Biochemist: The target is a DUF3768 domain-containing protein from Alphaproteobacteria.

Target sequence: MNDAAKIAILNDRARQTFMDCRVVITQGIQSLGETATAEILSAVQSFDAFTADNDPYGEHDFGKIIYAGTDVFWKWDYYDLDFTMHSPDPTDTTVTARVLTIMLAEEY

Starting antibody Fv, numbered sequentially along each chain: VH: QVQLVQSGAEVKKPGSSVKVSCKASGGTFSRDEVSWVRQAPGQGLEWMGGIIFFLGAANYAQKFQGRVTITADESTSTAYMELSSLRSEDTAVYYCARARLSATDGDGFDVWGQGTMVTVSS VL: QSVLTQPPSVSGAPGQRVTISCTGGNSYIGLFSYVHWYQQLPGAAPKLLIYGNNQRASGVPDRFSGSQSGTSASLAITGLQADDEADYYCQSYNLVLNADFFGGGTQLTVL

In silico complex, binder last:
């Protein structure tokens, strides 16, 4: 299994469960209110619309959903455990802190 | 060992604003969340809001939305909390507290400032 | 009105075990929520005891322990000492509300 496939498995499991990662919701998402935020979180967890155009390396590290006419982005970032730089190896959970950011497209 | 040092006590009139500072000593806030928690005399702890420094992402308790602004200055490792339209119920000790980000577990507020007494009276 | 419910007070004799509950319903404890516990001595800032449901903070003796099950969390203190007399708070983060919440606090008396 190549590195992109390993990363996609790790990213999908973390996104679908919100476990083994940090989930960050921006001020723009919070300002939509509690019901909208809950529905957006659910839509991010169930996202599966990866294509060659939007996911060319097969890592499942970014996606777009539309909520009530508003474009919402989610993305993974990989940090070292001290949050000072990029992870040395995103396939190795023992050296990687995964951060899922959920934001309005205009906040990207 | 990081310590959080807050600005000094304030006496304010109703309708005014207060801005409390929280500076990291012996470290930085670069990858931390800093929150503001208040405690009225004889009462429990009440979370007001927080900010994740490297994202500049602030979030607020619904009760304080529109009255509180939390900001960060990375160059000085200082967080600020400004509370506007003060009333007597806002008399409290205001704490800053930081949570170190972790990869997999929830983080608690492991370092607290000394507290800043804000008294709102005529 | 705290959304995390703690008993207002508990008591125990030296050497005994006490538990302090924290109940938040489905929205505040259980679903990907971590519960943290703090001790506050009179006149002092709170001190972290337990984070991530059951992890002891640095320097906290192992007679303090935390657990979480369903919509409830619990702080247990064994070998109760006079110095444990303090207020205790639970705290959780609610992802949907993007907010932290503290329990109302529990006053522990050592008799």
């Amino acid at each position: 299994m190549n590195d992109a496939a390993k990363i996609a498995i790790l990213n999908d499991r973390a996104r679908q469960t919100f476990m083994d990662c940090r989930v960050v919701i921006t001020q723009g998402i919070q300002s939509l209110g509690e019901t909208a935020t809950a529905e957006i979180l659910s839509a991010v967890q169930s996202f599966d619309a990866f294509t060659a155009d939007n996911d060319p390396y097969g890592e499942h590290d970014f996606g777009k959903i539309i909520y009530a006419g508003t474009d919402v982005f989610w993305k993974w970032d990989y940090y070292d455990l001290d949050f000072t730089m990029h992870s040395p190896d995103p396939t190795d959970t023992t050296v990687t802190a995964r951060v899922l950011t959920i934001m309005l497209a205009e906040e990207y | 060992q990081v310590q959080l040092v807050q600005s000094g006590a304030e006496v304010k009139k109703p309708g005014s604003s207060v801005k409390v500072s929280c500076k990291a000593s012996g470290g930085t806030f670069s990858r931390d969340e800093v929150s503001w928690v208040r405690q009225a005399p004889g009462q429990g702890l009440e979370w007001m809001g927080g900010i994740i420094f490297f994202l500049g992402a602030a979030n607020y308790a619904q009760k304080f939305q529109g009255r509180v602004t939390i900001t960060a200055d990375e160059s000085t490792s200082t967080a600020y909390m400004e509370l506007s339209s003060l009333r007597s119920e806002d008399t409290a000790v205001y704490y800053c507290a930081r949570a170190r980000l972790s990869a997999t577990d929830g983080d608690g507020f492991d370092v607290w400032g000394q507290g800043t007494m804000v008294t709102v009276s005529s | 009105q705290s959304v995390l419910t703690q008993p207002p007070s508990v008591s125990g004799a030296p050497g005994q075990r006490v538990t302090i509950s924290c109940t938040g319903g489905n929205s505040y404890i259980g679903l990907f929520s971590y519960v943290h516990w703090y001790q506050q001595l009179p006149g002092a800032a709170p001190k972290l005891l337990i984070y991530g449901n059951n992890q002891r903070a640095s320097g906290v003796p192992d007679r303090f322990s935390g657990s979480q099950s369903g919509t409830s969390a619990s702080l247990a203190i064994t070998g109760l000492q006079a110095d444990d007399e303090a207020d205790y708070y639970c705290q959780s983060y609610n992802l949907v509300l993007n907010a932290d919440f503290f329990g109302g606090g529990t006053q522990l008396t050592v008799l």

Structural biologist: All the structures here are computed models, and the binding outcomes are predictions drawn from them, not measurements.

Biochemist: Is binding gained or reduced with VH S102T?

Structural biologist: Neither; it's predicted to be unchanged. This CDR-H3 serine only grazes target R22 and F83, and threonine grazes just F83, so the added methyl group seems to have little to do. The starting design remains the incumbent.

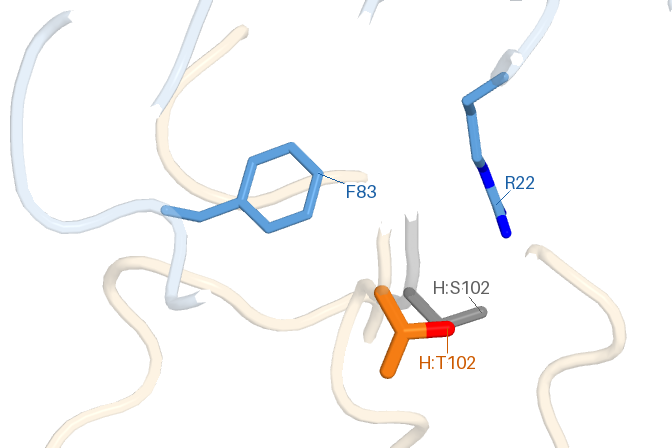
VH S102T beside target R22 and F83, with the old side chain gray, the new one orange and target residues blue. Only one of the repeated predictions is pictured each time, with dashes for its possible hydrogen bonds; the text counts only contacts that most of the models share.

Biochemist: Is the VH R31L/N59S variant a weaker or stronger partner for the target?

Structural biologist: Apparently neither, in the model. VH R31, in CDR-H1, lies against target F83 and hydrogen-bonds to its backbone, while VH N59, in CDR-H2, brushes target Q27 and Q30. Neither replacement keeps a steady contact. VH A103 also leaves target A97, and VL N98 loses its hydrogen bond to the target I25 backbone. The contacts don't explain why this costs so little.

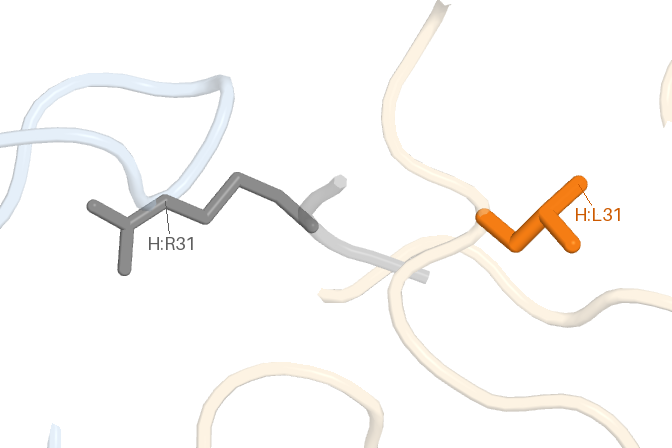
VH R31L, with the old binder overlaid on the new pose and no target residue close enough to draw.

Biochemist: True or false: VH R31Y strengthens binding to the target.

Structural biologist: False; predicted binding gets far weaker, and no reliable complex emerges. Since the leucine variant tolerates losing arginine's contacts with target F83, the trouble may be fitting a broad, rigid ring here.

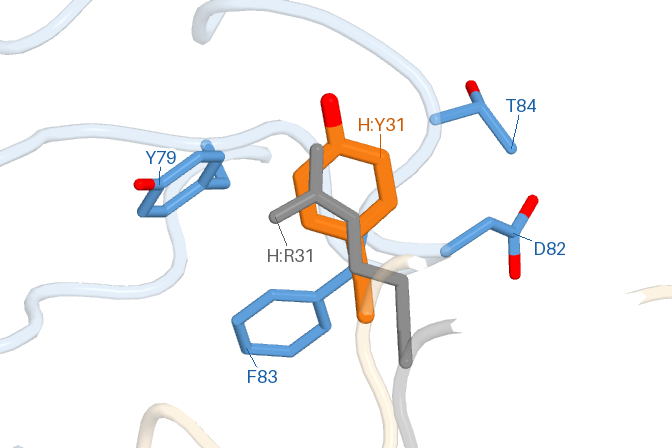
VH R31Y with target Y79, D82, F83 and T84.

Biochemist: Is VH N59T/L101F with VL V96Q worth synthesizing if my goal is tighter binding?

Structural biologist: Probably not; predicted binding looks unchanged. In CDR-H3, VH F101 keeps leucine's packing against target R22 and F83 and also reaches V24 and V99. But in CDR-L3, VL Q96 retains target A38 while losing valine's contact with E34, and VL N98 loses its hydrogen bond to target Q30. VH T59 remains peripheral. Gains and losses may cancel.

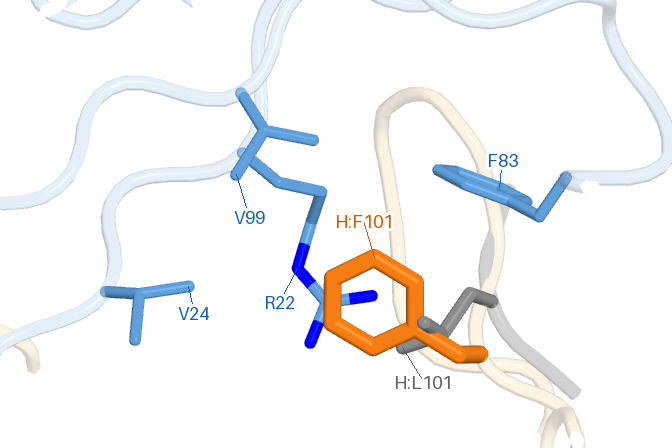
VH L101F with target R22, V24, F83 and V99.

Biochemist: Is binding gained or reduced with VH L101E and VL L95P?

Structural biologist: Sharply reduced, by prediction, with no dependable pose. In the incumbent, VL L95 of CDR-L3 nestles against a hydrophobic patch of target F18, V23, I25 and L41. Proline could shorten that reach and distort the loop, while glutamate at VH 101 would put a charge against target F83. Either could be responsible.

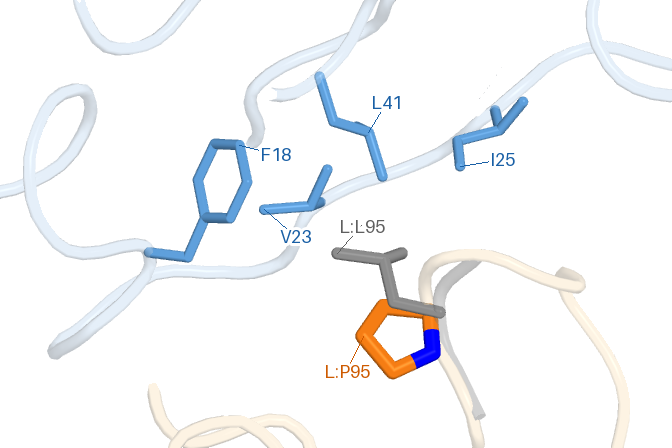
VL L95P, overlaid on the earlier pose, with target F18, V23, I25 and L41.

Biochemist: Does VH L101P/S102T with VL L95A make a weaker or stronger partner?

Structural biologist: Much weaker, it appears, and the model can't place it confidently. VH S102T is neutral alone, so suspicion falls on the lost leucines. Alanine is probably too small for the patch around target V23, and proline may bend CDR-H3 away from target R22 and F83.

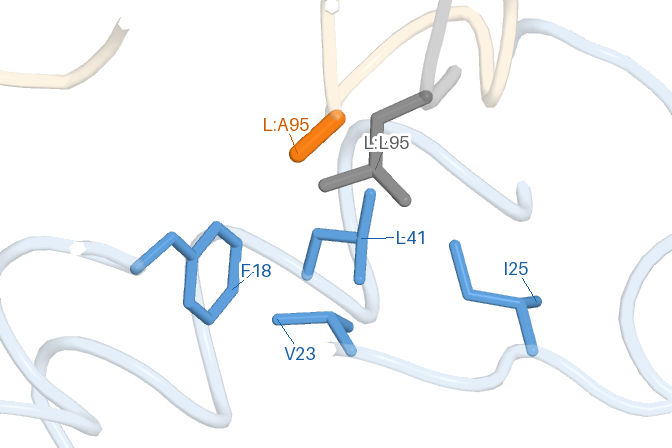
VL L95A with target F18, V23, I25 and L41.

Biochemist: True or false: VH I52V/F54T with VL L95F strengthens binding.

Structural biologist: False; predicted binding falls steeply, leaving no trustworthy pose. In CDR-H2, VH I52 only skims target V24, but VH F54 packs against target Y79, an aromatic pairing threonine can't reproduce. Phenylalanine at VL 95 stays hydrophobic but might crowd its patch. The effects can't be separated.

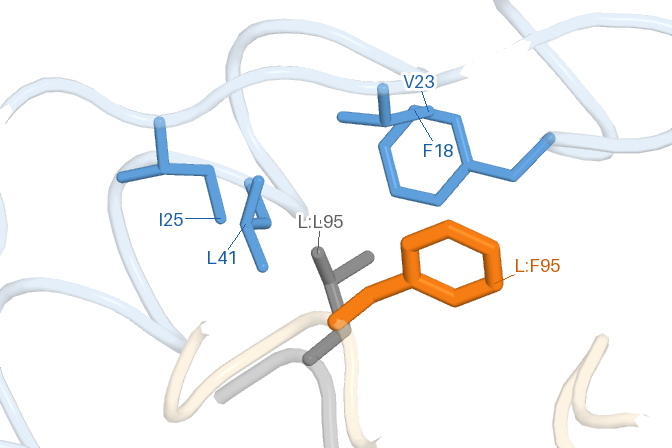
VL L95F with target F18, V23, I25 and L41.

Biochemist: Is VH F54L with VL N98D worth making for tighter binding?

Structural biologist: No, it's predicted to bind worse, and its placement is uncertain. The incumbent's VL N98, in CDR-L3, hydrogen-bonds to target Q30 and the I25 backbone. Aspartate adds charge and can't donate a side-chain hydrogen bond, while leucine removes the ring facing target Y79. Both may contribute.

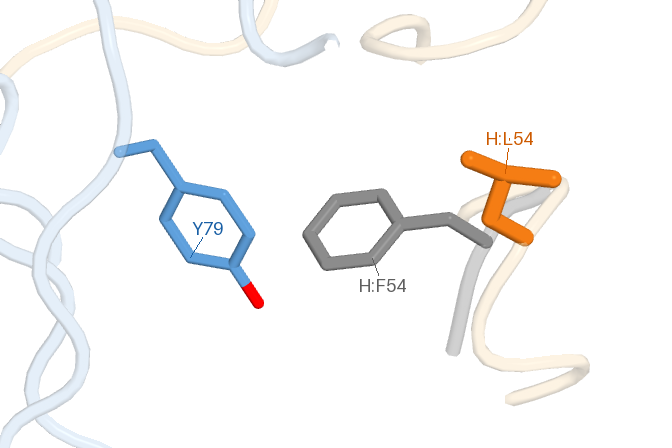
VH F54L, overlaid on the earlier pose, with target Y79.

Biochemist: Is binding gained or reduced with VH R31V and VL L95I?

Structural biologist: Reduced, the prediction says, without a convincing pose. Both newcomers branch close to the backbone. Isoleucine may therefore fit the patch around target V23 less well than leucine, and valine can't make arginine's hydrogen bond to target F83. Neither is tested alone.

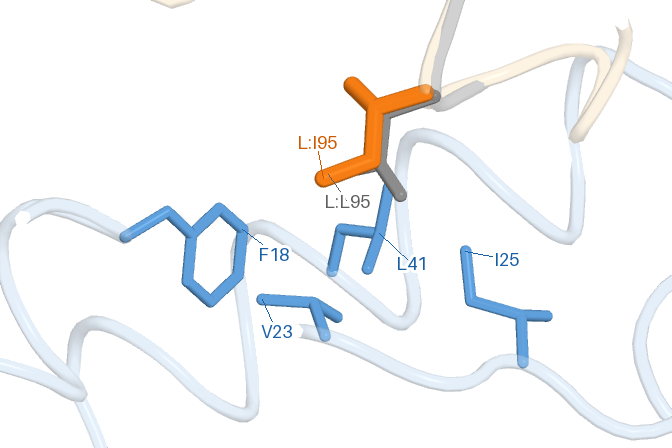
VL L95I with target F18, V23, I25 and L41.

Biochemist: Is the VH A103L variant a weaker or stronger partner?

Structural biologist: Weaker, according to the model. At this CDR-H3 position, leucine packs against target A97 just as alanine does, and VL N98 loses its hydrogen bond to target Q30. The extra bulk finds no new partner and may nudge the antibody out of position.

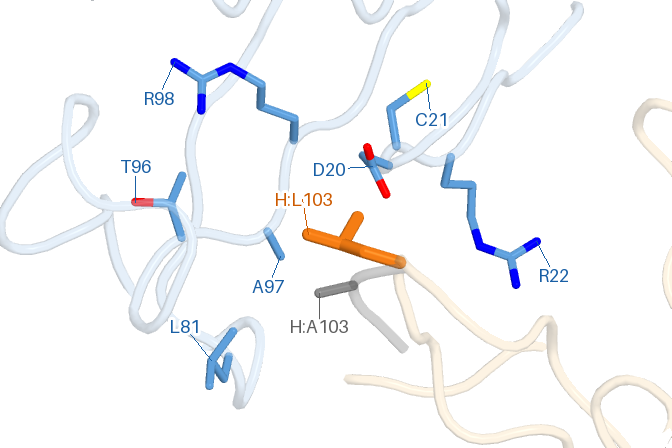
VH A103L with nearby target residues, including C21, R22, L81 and A97.

Biochemist: True or false: VH A58T/T104F strengthens binding.

Structural biologist: False; predicted binding is essentially unchanged. In CDR-H2, VH A58 grazes target Q27, and threonine adds only a glancing touch on Q30. In CDR-H3, VH T104 brushes target D20, whereas phenylalanine finds no steady partner. The starting design is still the incumbent.

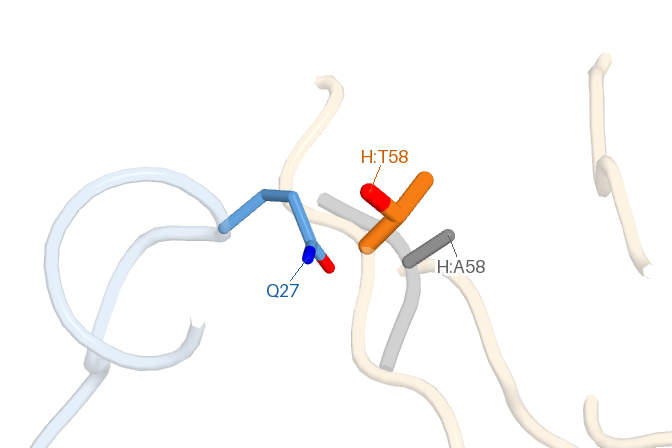
VH A58T with target Q27.

Biochemist: Is VH S30R/S102T/A103S worth synthesizing for tighter binding?

Structural biologist: Yes, likely worth it; predicted binding improves, and it becomes the incumbent. VH S30, in CDR-H1, has no steady contact, but the longer arginine hydrogen-bonds to the target F83 backbone and lies against F83 and T84. VH T102 has no lasting contact, and VH S103 trades packing on target A97 for light touches on C21 and R22. VL L95 and N98 both lose their hold on target I25. The arginine is a plausible source of the gain, though it isn't isolated.

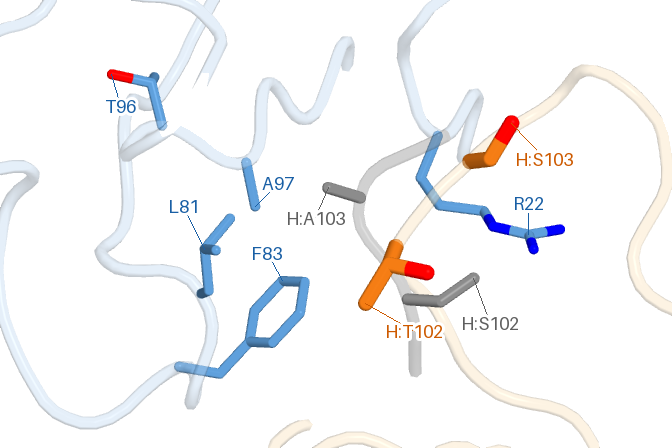
VH A103S and S102T with target R22, L81, F83, T96 and A97.

Biochemist: On that incumbent, is binding gained or reduced with VH F54Y?

Structural biologist: Reduced, in the prediction. VH F54 now packs against both target Y79 and F83, and tyrosine keeps only Y79. Its hydroxyl may be hard to accommodate, shifting the ring.

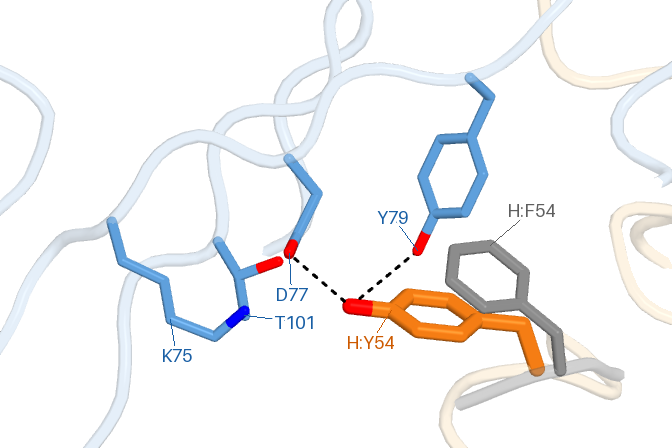
VH F54Y, with the old binder overlaid on the new pose, near target K75, D77, Y79 and T101.

Biochemist: Does VH D105I with VL Y34S/L95F make a weaker or stronger partner?

Structural biologist: Far weaker, it appears, with no credible modeled pose. In the incumbent, VH D105 of CDR-H3 has no steady contact, VL Y34 of CDR-L1 skims target F18, and VL L95 packs against target F18, V23 and L41. Both variants carrying VL L95F fare badly, which suggests crowding, although the other substitutions could disturb their loops.

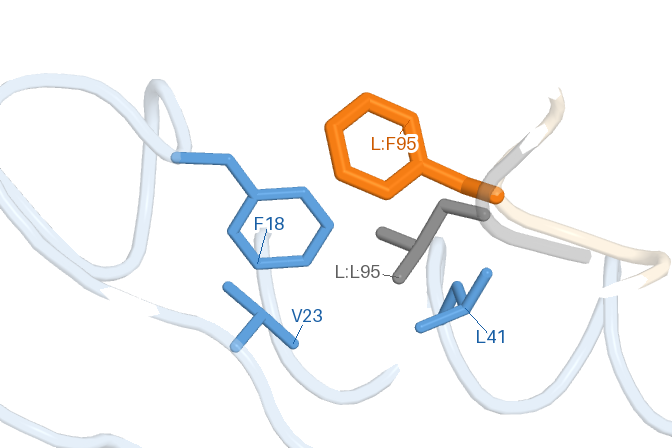
VL L95F with target F18, V23 and L41.

Biochemist: True or false: VH I52L with VL S27R strengthens binding.

Structural biologist: True, predicted binding improves, making this the incumbent. Neither old residue has a steady contact here. VL R27, in CDR-L1, forms a salt bridge with target E34 on a helix, while VH L52 just grazes target R22. VL F32 also gains packing against target S42, though VL N98 loses its hydrogen bond to target Q30. The charge pairing seems the likeliest explanation, but the substitutions come together.

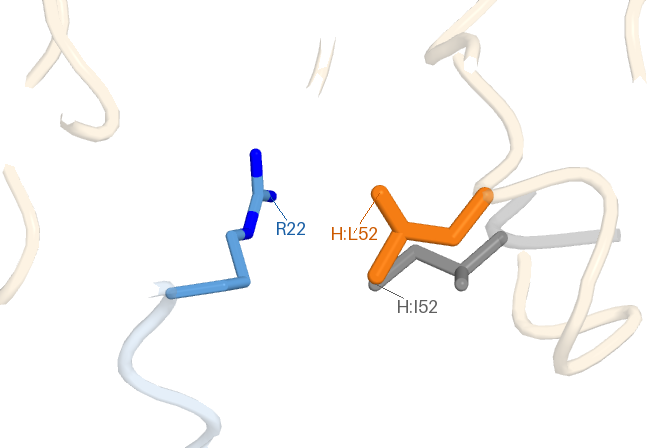
VH I52L with target R22.

Biochemist: Is adding VL N94S worthwhile if I want tighter binding?

Structural biologist: Likely yes; it's predicted to bind better and becomes the incumbent. Neither asparagine nor serine touches the target steadily at this CDR-L3 position, so contacts don't explain the gain. Serine might help the loop present neighboring VL L95.

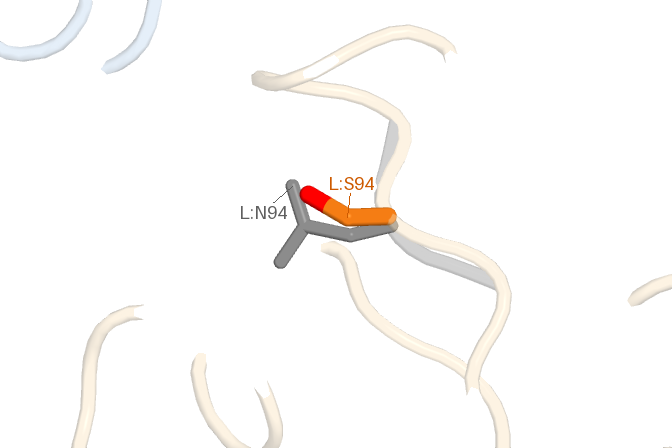
VL N94S, with no target residue close enough to draw.

Biochemist: Which design is best overall?

Structural biologist: That one, carrying VH S30R/I52L/S102T/A103S and VL S27R/N94S. It's predicted to bind far better than the start, with a confidently modeled interface.

Its sequence is: VH: QVQLVQSGAEVKKPGSSVKVSCKASGGTFRRDEVSWVRQAPGQGLEWMGGILFFLGAANYAQKFQGRVTITADESTSTAYMELSSLRSEDTAVYYCARARLTSTDGDGFDVWGQGTMVTVSS VL: QSVLTQPPSVSGAPGQRVTISCTGGNRYIGLFSYVHWYQQLPGAAPKLLIYGNNQRASGVPDRFSGSQSGTSASLAITGLQADDEADYYCQSYSLVLNADFFGGGTQLTVL

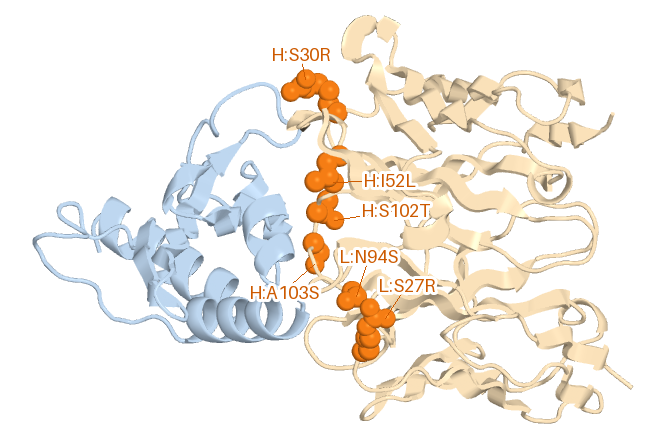
The whole final complex, with the target pale blue, the binder pale orange and side chains that differ from the start as orange spheres.

Biochemist: What does this target want from a binder?

Structural biologist: The predictions favor hydrophobic anchors surrounded by complementary charges. Keep leucine at VL 95 against target F18, V23 and L41, phenylalanine at VH 54 against target Y79 and F83, and leucine or perhaps phenylalanine at VH 101 against target R22 and F83. In the best model, VH L55 also covers target V24, VL F32 and V96 lie along the helix around target A38, and VH T104 hydrogen-bonds to the backbone of target C21 and V23.

Around that core, the model favors arginine at VH 30 for the backbone of target D82 and F83, and salt bridges from VH R31 to target D82, VH E33 to target R22, and VL R27 to target E34. Small residues suit VH 103, as serine does VL 94.

Avoid tyrosine at VH 31 or 54 and leucine at VH 103, each predicted to weaken binding alone. Be wary of replacing VL L95 or putting glutamate or proline at VH 101, though that evidence comes only from combined substitutions.